# Tuning a nanobody against a glycine cleavage H protein

The target is the probable glycine cleavage system H protein from Candidatus Methanomassiliicoccus intestinalis.

Target sequence: MADGNEVRDDRYYSKTHEWILIEGDTAKIGMTDYAQEQMSELVYAELPAVGKKYQQGDLFGQVESIKTVAAVNCPADCEVMEINSEIMNDPLIINQSPYDKGWFAVVKIDKPDLSNLLNPEEYRKHIGL

Starting nanobody, numbered sequentially along the chain: QVQLVESGGGLVQAGGSLRLSCAASGYTDNIVVFGWFRQAPGKEREGVAAMNTKNGRALYADSVKGRFTISRDKGKNTVYLQMDSLKPEDTATYYCAARVPGEGGLSILHWGQGTQVTVSS

Predicted starting complex, target first:
């Protein structure tokens, strides 16, 4: 497992430990290295529905470990284009590769509201780095 | 509604083995995780083992890795916990649990009534 301290400099973060990597009018969404470390090994991941629209803050998915269950909240208004079926089959991918292989969804965005999101340095401070 | 009934608990000497069973009934097709939890007197309930029903993968608490095995029968309505190399610290009430996706919310965890396991030194 990753050690919970990695923060990537190419994406934005929510206070509830989701990341969004914006690539033009699309983005990838996932959970942070900090969040996966807090959860320990994951046994289950529930992903959003393809074709469904979500607002910032909506319940977007959830993850379960031996310890607990946690919501994955939508970091920005979006429409889901694709989900990562590999993490549904093997949720441990999220623990092993939260920023690369462990993405939850590819979404379509239109002028996302970044004012409620944290840049990488703000997120480092949020998790005590 | 999902109903879970555990069996197979009892008294065993340290180093021995027990096999717990959990019979699931009701609307079982929606179960996405089976789990075993335990609670010793004066302690919080803790997760012991969990199995993803879609791919059959199992996870274990560090304290039981290599000694306990979660498995599921051919009909997928019964889940087991094989407990080998038992230690006195494994003494607890063991609960079967099943997780079902929530409608528009977090998933719901259903519990059995529990079965007592006592490991004597």
């Amino acid at each position: 497992m990753a050690d919970g301290n990695e923060v990537r400099d190419d994406r934005y973060y929510s206070k509830t430990h989701e990341w969004i990597l914006i690539e033009g009018d699309t983005a990838k969404i996932g959970m942070t290295d900090y969040a996966q470390e807090q959860m320990s090994e994951l046994v289950y991941a529930e992903l959003p529905a393809v074709g469904k629209k979500y607002q910032q803050g909506d319940l977007f998915g959830q993850v379960e470990s031996i310890k607990t269950v946690a919501a994955v909240n939508c970091p920005a208004d979006c429409e889901v284009m694709e989900i990562n079926s590999e993490i549904m089959n093997d949720p441990l991918i999220i623990n092993q590769s939260p920023y690369d292989k462990g993405w939850f969804a590819v979404v379509k965005i239109d002028k996302p509201d970044l004012s409620n999101l944290l840049n990488p340095e703000e997120y480092r401070k949020h998790i005590g780095l | 509604q999902v109903q879970l009934v555990e069996s197979g608990g009892g008294l065993v000497q340290a180093g021995g083995s027990l096999r717990l069973s959990c019979a699931a009934s009701g609307y079982t097709d929606n179960i996405v995780v089976f789990g075993w939890f335990r609670q010793a007197p004066g302690k919080e309930r803790e997760g012991v083992a969990a199995m993803n029903t879609k791919n059959g993968r199992a996870l274990y608490a560090d304290s039981v890795k290599g000694r306990f095995t979660i498995s599921r029968d051919k009909g997928k309505n019964t889940v087991y916990l094989q407990m080998d190399s038992l230690k006195p610290e494994d003494t607890a009430t063991y609960y079967c649990a099943a997780r079902v996706p929530g409608e528009g919310g977090l998933s719901i965890l259903h519990w059995g009534q529990g079965t007592q396991v006592t490991v004597s030194s």

All structures and effects on binding described here are computed, not measured.

## Trial 1: L106F

Binder Leu106, in CDR3, rests against target Gln62 and Ala71. What does an aromatic ring do here?

Result: The predicted effect is neutral, so leucine stays. Phe106 lies against target Leu59 instead, apparently trading one contact patch for another.

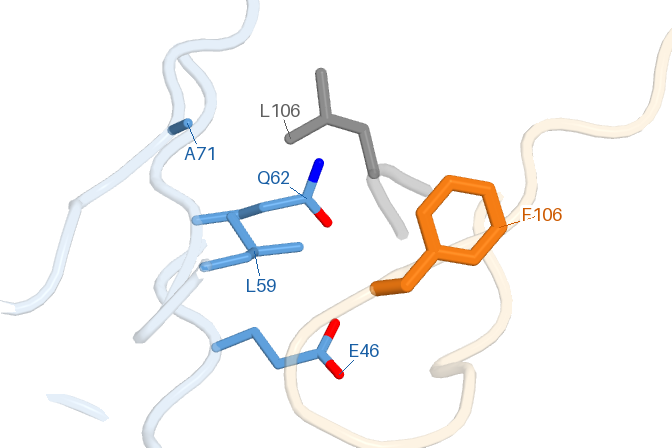
L106F near target Glu46, Leu59, Gln62 and Ala71, with the old side chain gray, the new one orange and target residues blue. The close-ups each come from a single predicted structure, whose polar contacts are dashed; the description keeps to bonds found in a majority of the models.

## Trial 2: N55G

In CDR2, binder Asn55 hydrogen-bonds to the backbone of target Asn89. What happens without its side chain?

Result: The calculation has no preference, and Asn55 is retained. Glycine makes no lasting contact, while binder Arg57 picks up target Leu92. The lost hydrogen bond seems to contribute little.

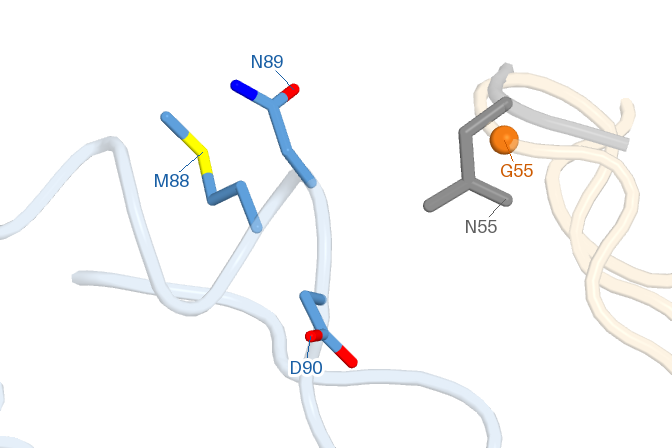
N55G beside target Met88, Asn89 and Asp90.

## Trial 3: V33Q and S107H

Binder Val33, in CDR1, nestles against target Val43, Tyr44 and Glu64. Binder Ser107 hydrogen-bonds to target Gln62 through both backbone and side chain. Can these positions take larger polar residues?

Result: The pair is strongly disfavored by the calculation, which finds no reliable binding arrangement. Crowding is plausible at either position, but their effects cannot be separated.

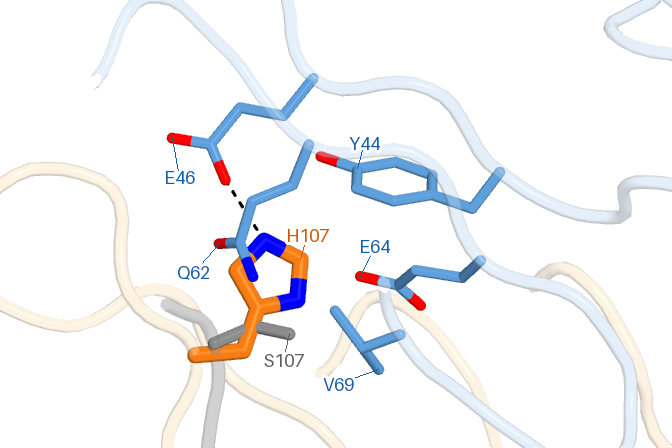
S107H with target Tyr44, Glu46, Gln62, Glu64 and Val69.

## Trial 4: N55Y

How does tyrosine compare with binder Asn55 and its hydrogen bond to the backbone of target Asn89?

Result: The substitution is expected to hurt. Tyr55 leans on target Asn89 and Asp90. Elsewhere some contacts form, but binder Leu59 loses target Leu42 and binder Leu106 loses target Ala71. Since glycine is tolerated, the ring's bulk is a likelier cause than the missing bond.

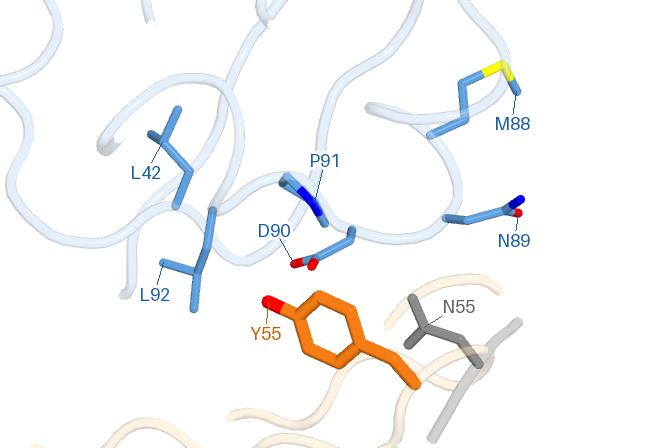
N55Y near target Leu42 and the stretch from Met88 to Leu92.

## Trial 5: L59T

Binder Leu59, in CDR2, covers target Glu41, Leu42 and Val43. What changes with a smaller, more polar threonine?

Result: The predicted effect is negligible, and Leu59 remains. Threonine only grazes those residues and target Ile66, while binder Arg57 gains target Leu92. Close packing at position 59 appears optional.

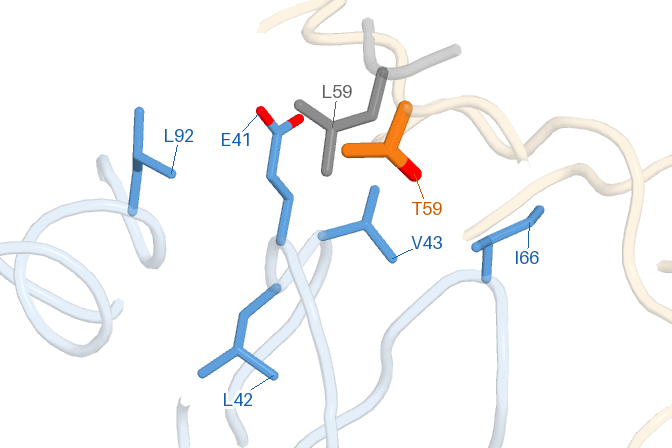
L59T facing target Glu41, Leu42, Val43, Ile66 and Leu92.

## Trial 6: V32P

Binder Val32, in CDR1, sits against the ring of target Tyr44. How does proline fare in its place?

Result: The predicted effect is positive, and V32P joins the best design so far. Pro32 keeps the Tyr44 contact. Binder Arg57 gains target Leu92, and binder Arg99 shifts its packing from target Glu64 to Tyr44 while keeping its salt bridge to Glu64. Binder Leu59 loses target Leu42. Proline sits well on aromatic rings and restricts the backbone, so it may steady CDR1 against the tyrosine.

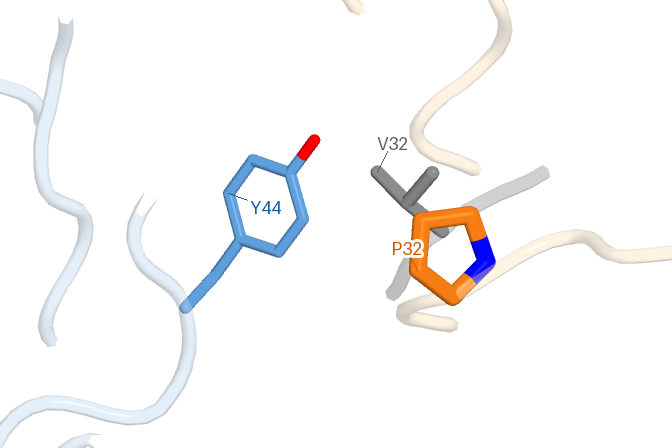
V32P against target Tyr44.

## Trial 7: R99Q

Binder Arg99, in CDR3, lies along target Tyr44 and forms a salt bridge with target Glu64. What if it becomes a neutral glutamine?

Result: The predicted effect is strongly negative. Gln99 still touches Tyr44 and hydrogen-bonds to Glu64. A shorter, uncharged polar group may repay the cost of leaving water less well than arginine does.

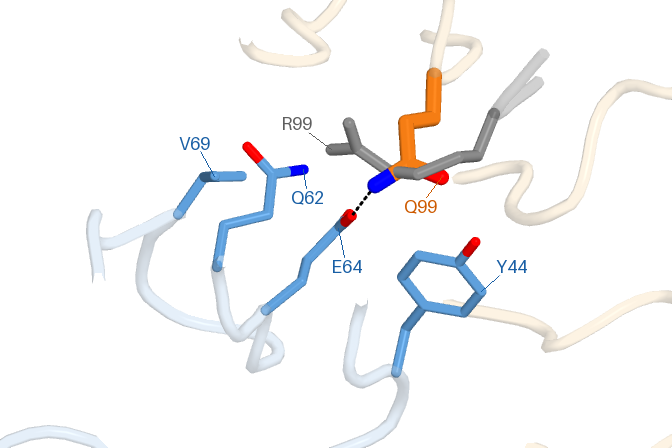
R99Q among target Tyr44, Gln62, Glu64 and Val69.

## Trial 8: N52W

Binder Asn52, in CDR2, hydrogen-bonds to the backbone of target Val43. How does tryptophan behave here?

Result: N52W is expected to hurt badly, and no dependable complex emerges. The large indole probably cannot fit where a compact amide reaches the target's main chain.

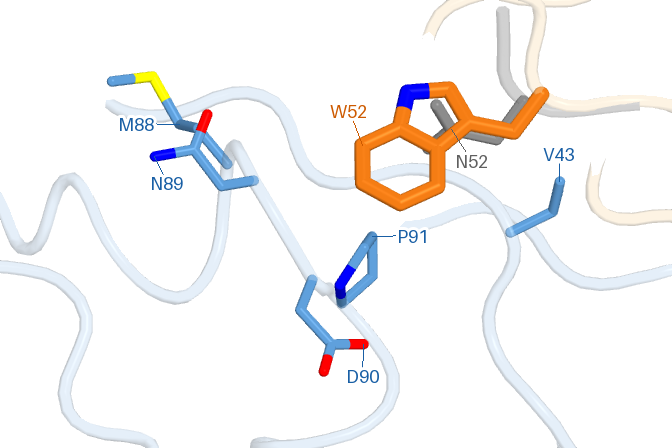
N52W near target Val43 and Met88 through Pro91.

## Trial 9: N55R

What if a long, positive arginine replaces binder Asn55, which bonds to the backbone of target Asn89?

Result: It is expected neither to help nor to hurt, so Asn55 stays. Arg55 rests on Asn89 without a salt bridge to neighboring target Asp90. Its flexibility may let it settle where a rigid tyrosine ring cannot.

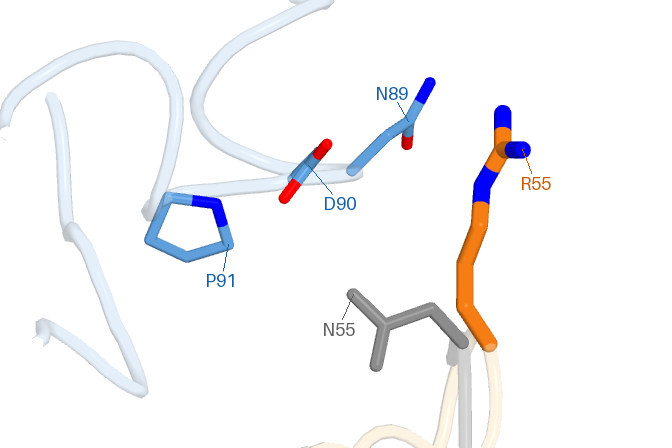
R55 from N55R beside target Asn89, Asp90 and Pro91.

## Trial 10: A50R and R99I

Binder Ala50, in CDR2, touches target Val43, and binder Arg99 engages target Tyr44 and Glu64. What follows from adding an arginine at one site and replacing it with isoleucine at the other?

Result: The calculation strongly disfavors the pair and cannot place the nanobody convincingly. Arginine may be too large and charged to sit against Val43, and isoleucine cannot form the salt bridge. Either could be responsible.

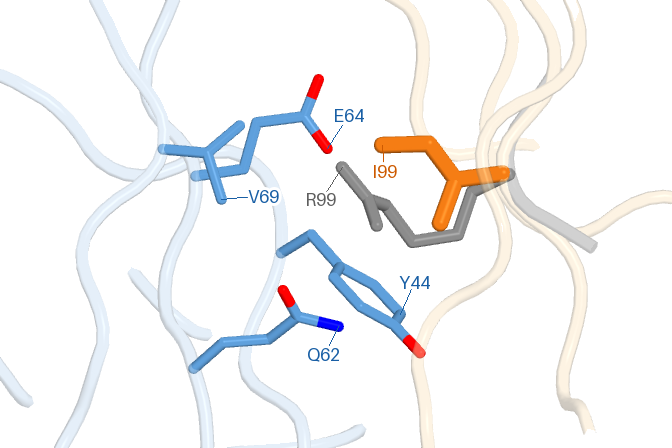
R99I with target Tyr44, Gln62, Glu64 and Val69, the variant overlaid on the earlier design's pose.

## Trial 11: L59I and L106A

In the best design so far, binder Leu59 touches target Glu41 and Val43, while binder Leu106 reaches target Glu46, Leu59, Gly61 and Gln62. What comes of reshaping one leucine and shortening the other?

Result: Together they are expected to hurt. Ile59 keeps both contacts and adds target Ser65 and Ile66, but Ala106 merely brushes Glu46. Lost packing at 106 is a plausible cause, though neither substitution is tested alone.

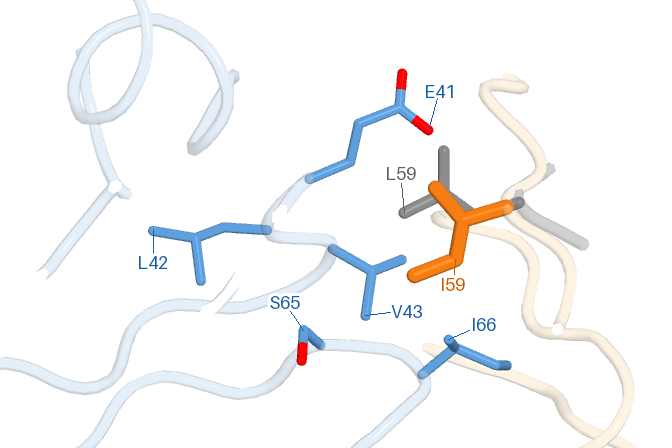
L59I with target Glu41, Leu42, Val43, Ser65 and Ile66.

## Trial 12: N52F and R57V

Binder Asn52 bonds to the backbone of target Val43. Binder Arg57, also in CDR2, pairs with target Asp90 and leans on Leu92. Can hydrophobic residues do these jobs?

Result: The predicted effect is heavily negative, with no trustworthy docked structure. Neither new side chain can supply the original polar interaction. The outcome echoes N52W, but the share due to R57V is unknown.

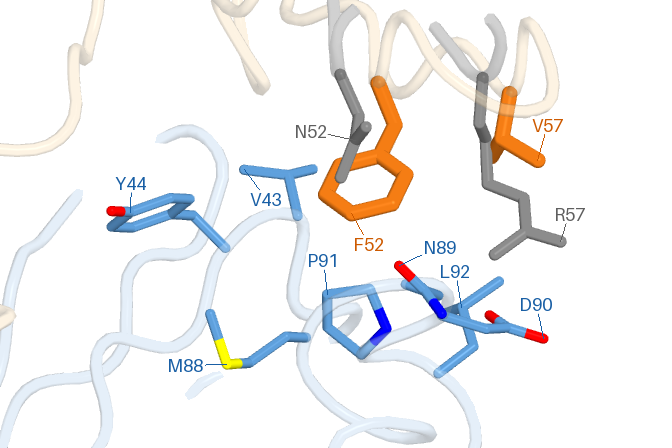
N52F and R57V near target Val43, Tyr44 and Met88 through Leu92.

## Trial 13: R99L and L106Q

Binder Arg99 contacts target Tyr44 and Glu64, and binder Leu106 lies across target Glu46, Leu59, Gly61 and Gln62. What if the first turns hydrophobic and the second polar?

Result: The calculation is indifferent, and the best design so far stands. Leu99 presses on Tyr44 and Glu64, while Gln106 skims target Leu59, Gln62, Ala70 and Ala71. The salt bridge is therefore dispensable in this combination. Leucine may compensate through nonpolar packing that glutamine at 99 supplies less well.

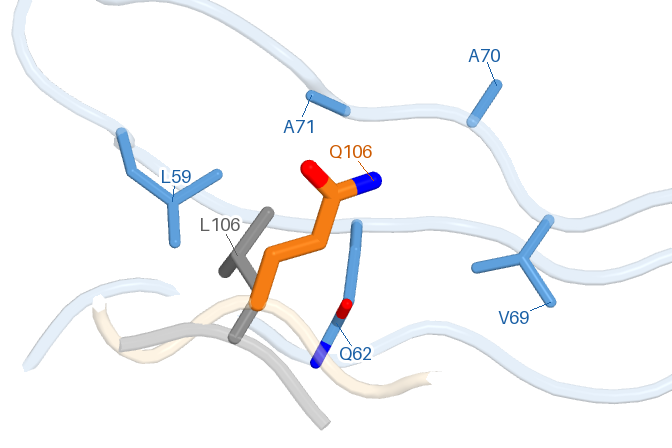
L106Q with target Leu59, Gln62, Val69, Ala70 and Ala71, the old binder overlaid on the new pose.

## Trial 14: L106N and S107Y

Binder Leu106 covers the patch around target Leu59, and binder Ser107 now hydrogen-bonds to both target Glu46 and Gln62. How do asparagine and tyrosine compare?

Result: This pair is disfavored by the calculation. Asn106 hardly reaches target Leu59 and Gln62. Tyr107 lies against Gln62 and keeps the backbone bond to it, but serine's other hydrogen bonds disappear. Thinner packing and fewer bonds may both contribute.

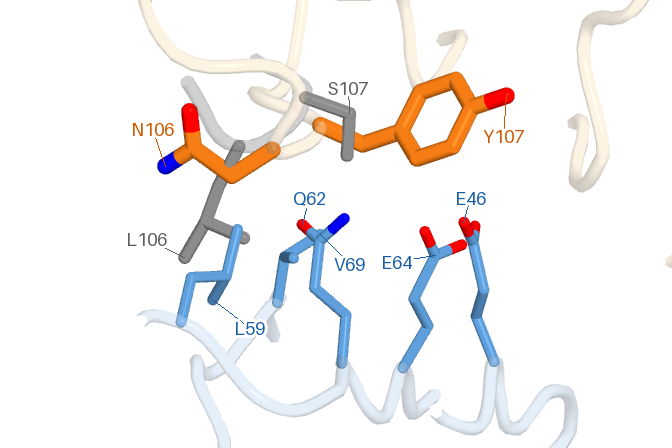
L106N and S107Y with target Glu46, Leu59, Gln62, Glu64 and Val69, the old binder overlaid on the new pose.

## Trial 15: R57K and G105P

Binder Arg57 engages target Asp90 and Leu92, while binder Gly105, in CDR3, just grazes target Glu46. What do a different positive residue and a stiffer loop bring?

Result: The combination is expected to hurt. Lys57 loses both partners and only brushes target Val43, and Pro105 has no consistent contact. Lysine may lack the reach of arginine, or proline may distort CDR3.

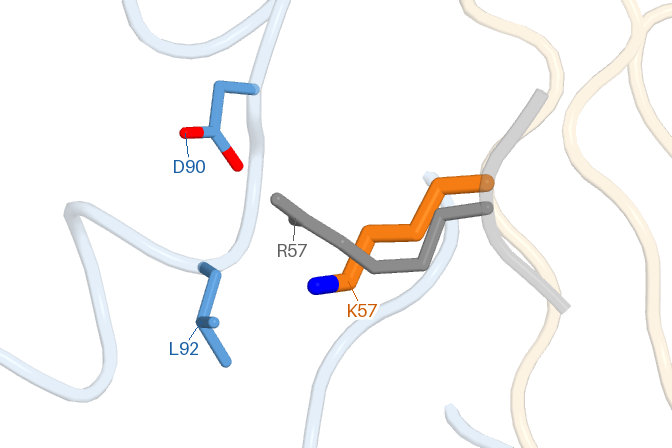
R57K beside target Asp90 and Leu92.

## Trial 16: G105E and L106F

Binder Gly105 makes only glancing contact with target Glu46, and binder Leu106 rests on target Glu46, Leu59, Gly61 and Gln62. How does an acid followed by an aromatic residue fare?

Result: The calculation favors the pair, and both enter the best design so far. Glu105 nestles against target Lys52 and Tyr54, making a salt bridge to the first and a hydrogen bond to the second. Phe106 spreads over target Glu46, Pro48, Leu59, Phe60 and Gly61. Binder Lys54 also gains a hydrogen bond to target Asn89.

L106F alone is neutral in the starting design, which suggests that the glutamate matters. It is never tested alone, however, and the two may cooperate.

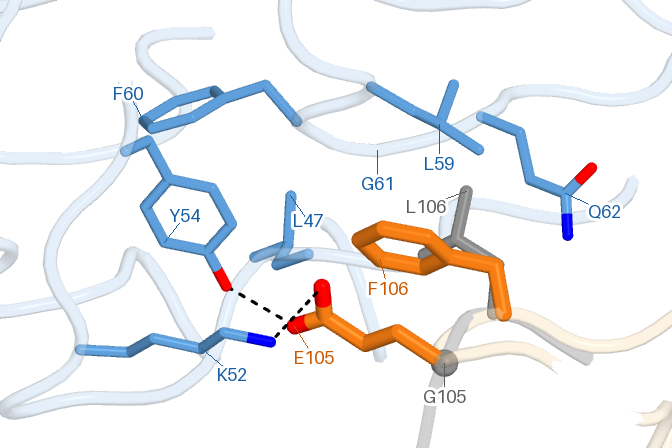
G105E and L106F with target Leu47, Lys52, Tyr54 and Leu59 through Gln62.

## Trial 17: N30G and P32V

In CDR1, binder Asn30 has no persistent target contact, and binder Pro32 rests on target Tyr44. What happens with glycine at 30 and the original valine at 32?

Result: The predicted effect is sharply negative. Gly30 stays clear of the target and Val32 still touches Tyr44, yet binder Glu105 loses its hold on target Lys52 and Tyr54. The local contacts do not explain this. A looser CDR1 might shift the whole nanobody, consistent with trial 6, though N30G could share the blame.

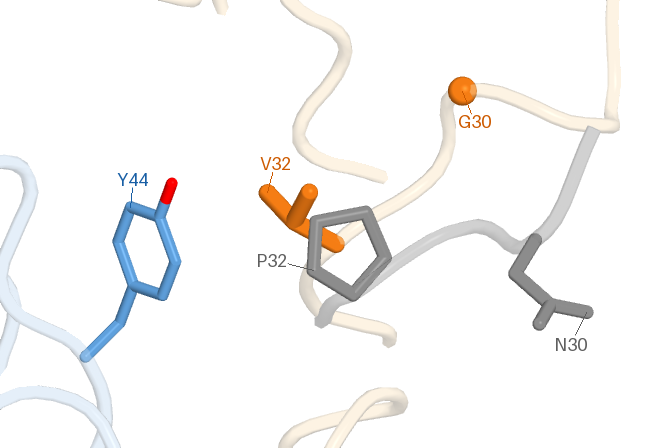
N30G and P32V, with target Tyr44.

## The final design

The best design overall comes from trial 16 and carries V32P, G105E and L106F. The calculation favors it by a wide margin over the start, with moderate confidence in the modelled interface.

Final sequence: QVQLVESGGGLVQAGGSLRLSCAASGYTDNIPVFGWFRQAPGKEREGVAAMNTKNGRALYADSVKGRFTISRDKGKNTVYLQMDSLKPEDTATYYCAARVPGEGEFSILHWGQGTQVTVSS

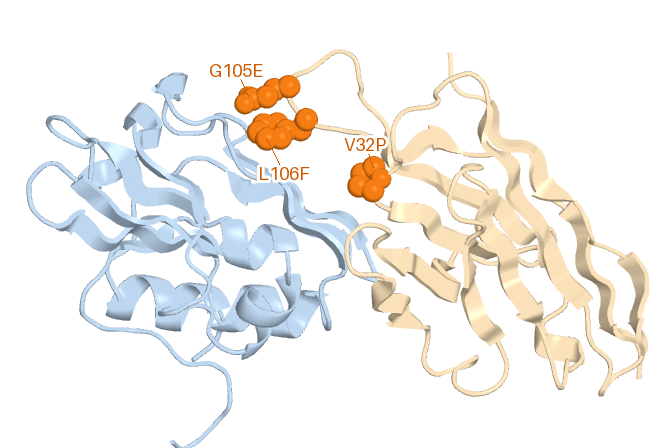
The final complex, with the target pale blue, the binder pale orange and side chains that differ from the start as orange spheres.

## What this target wants from a binder

Around target Val43 and Tyr44, the predictions favor compact binder residues: proline at 32, valine at 33, alanine at 50 and an asparagine at 52 that bonds to the target backbone. Arginine suits position 99, between target Tyr44 and Glu64, although leucine is tolerated alongside Gln106. Arginine at 57 supplies a partner for target Asp90.

In CDR3, the calculation prefers glutamate at 105, facing target Lys52 and Tyr54, together with phenylalanine at 106 on the patch around target Leu59. A small serine at 107 bonds to target Glu46 and Gln62. Binder positions 55 and 59 are more forgiving.

The predictions argue against aromatic bulk at binder positions 52 and 55, and against glutamine at 99. From paired substitutions alone, they also caution against enlarging 33, 50 or 107, shrinking 106, replacing Arg57 or loosening CDR1.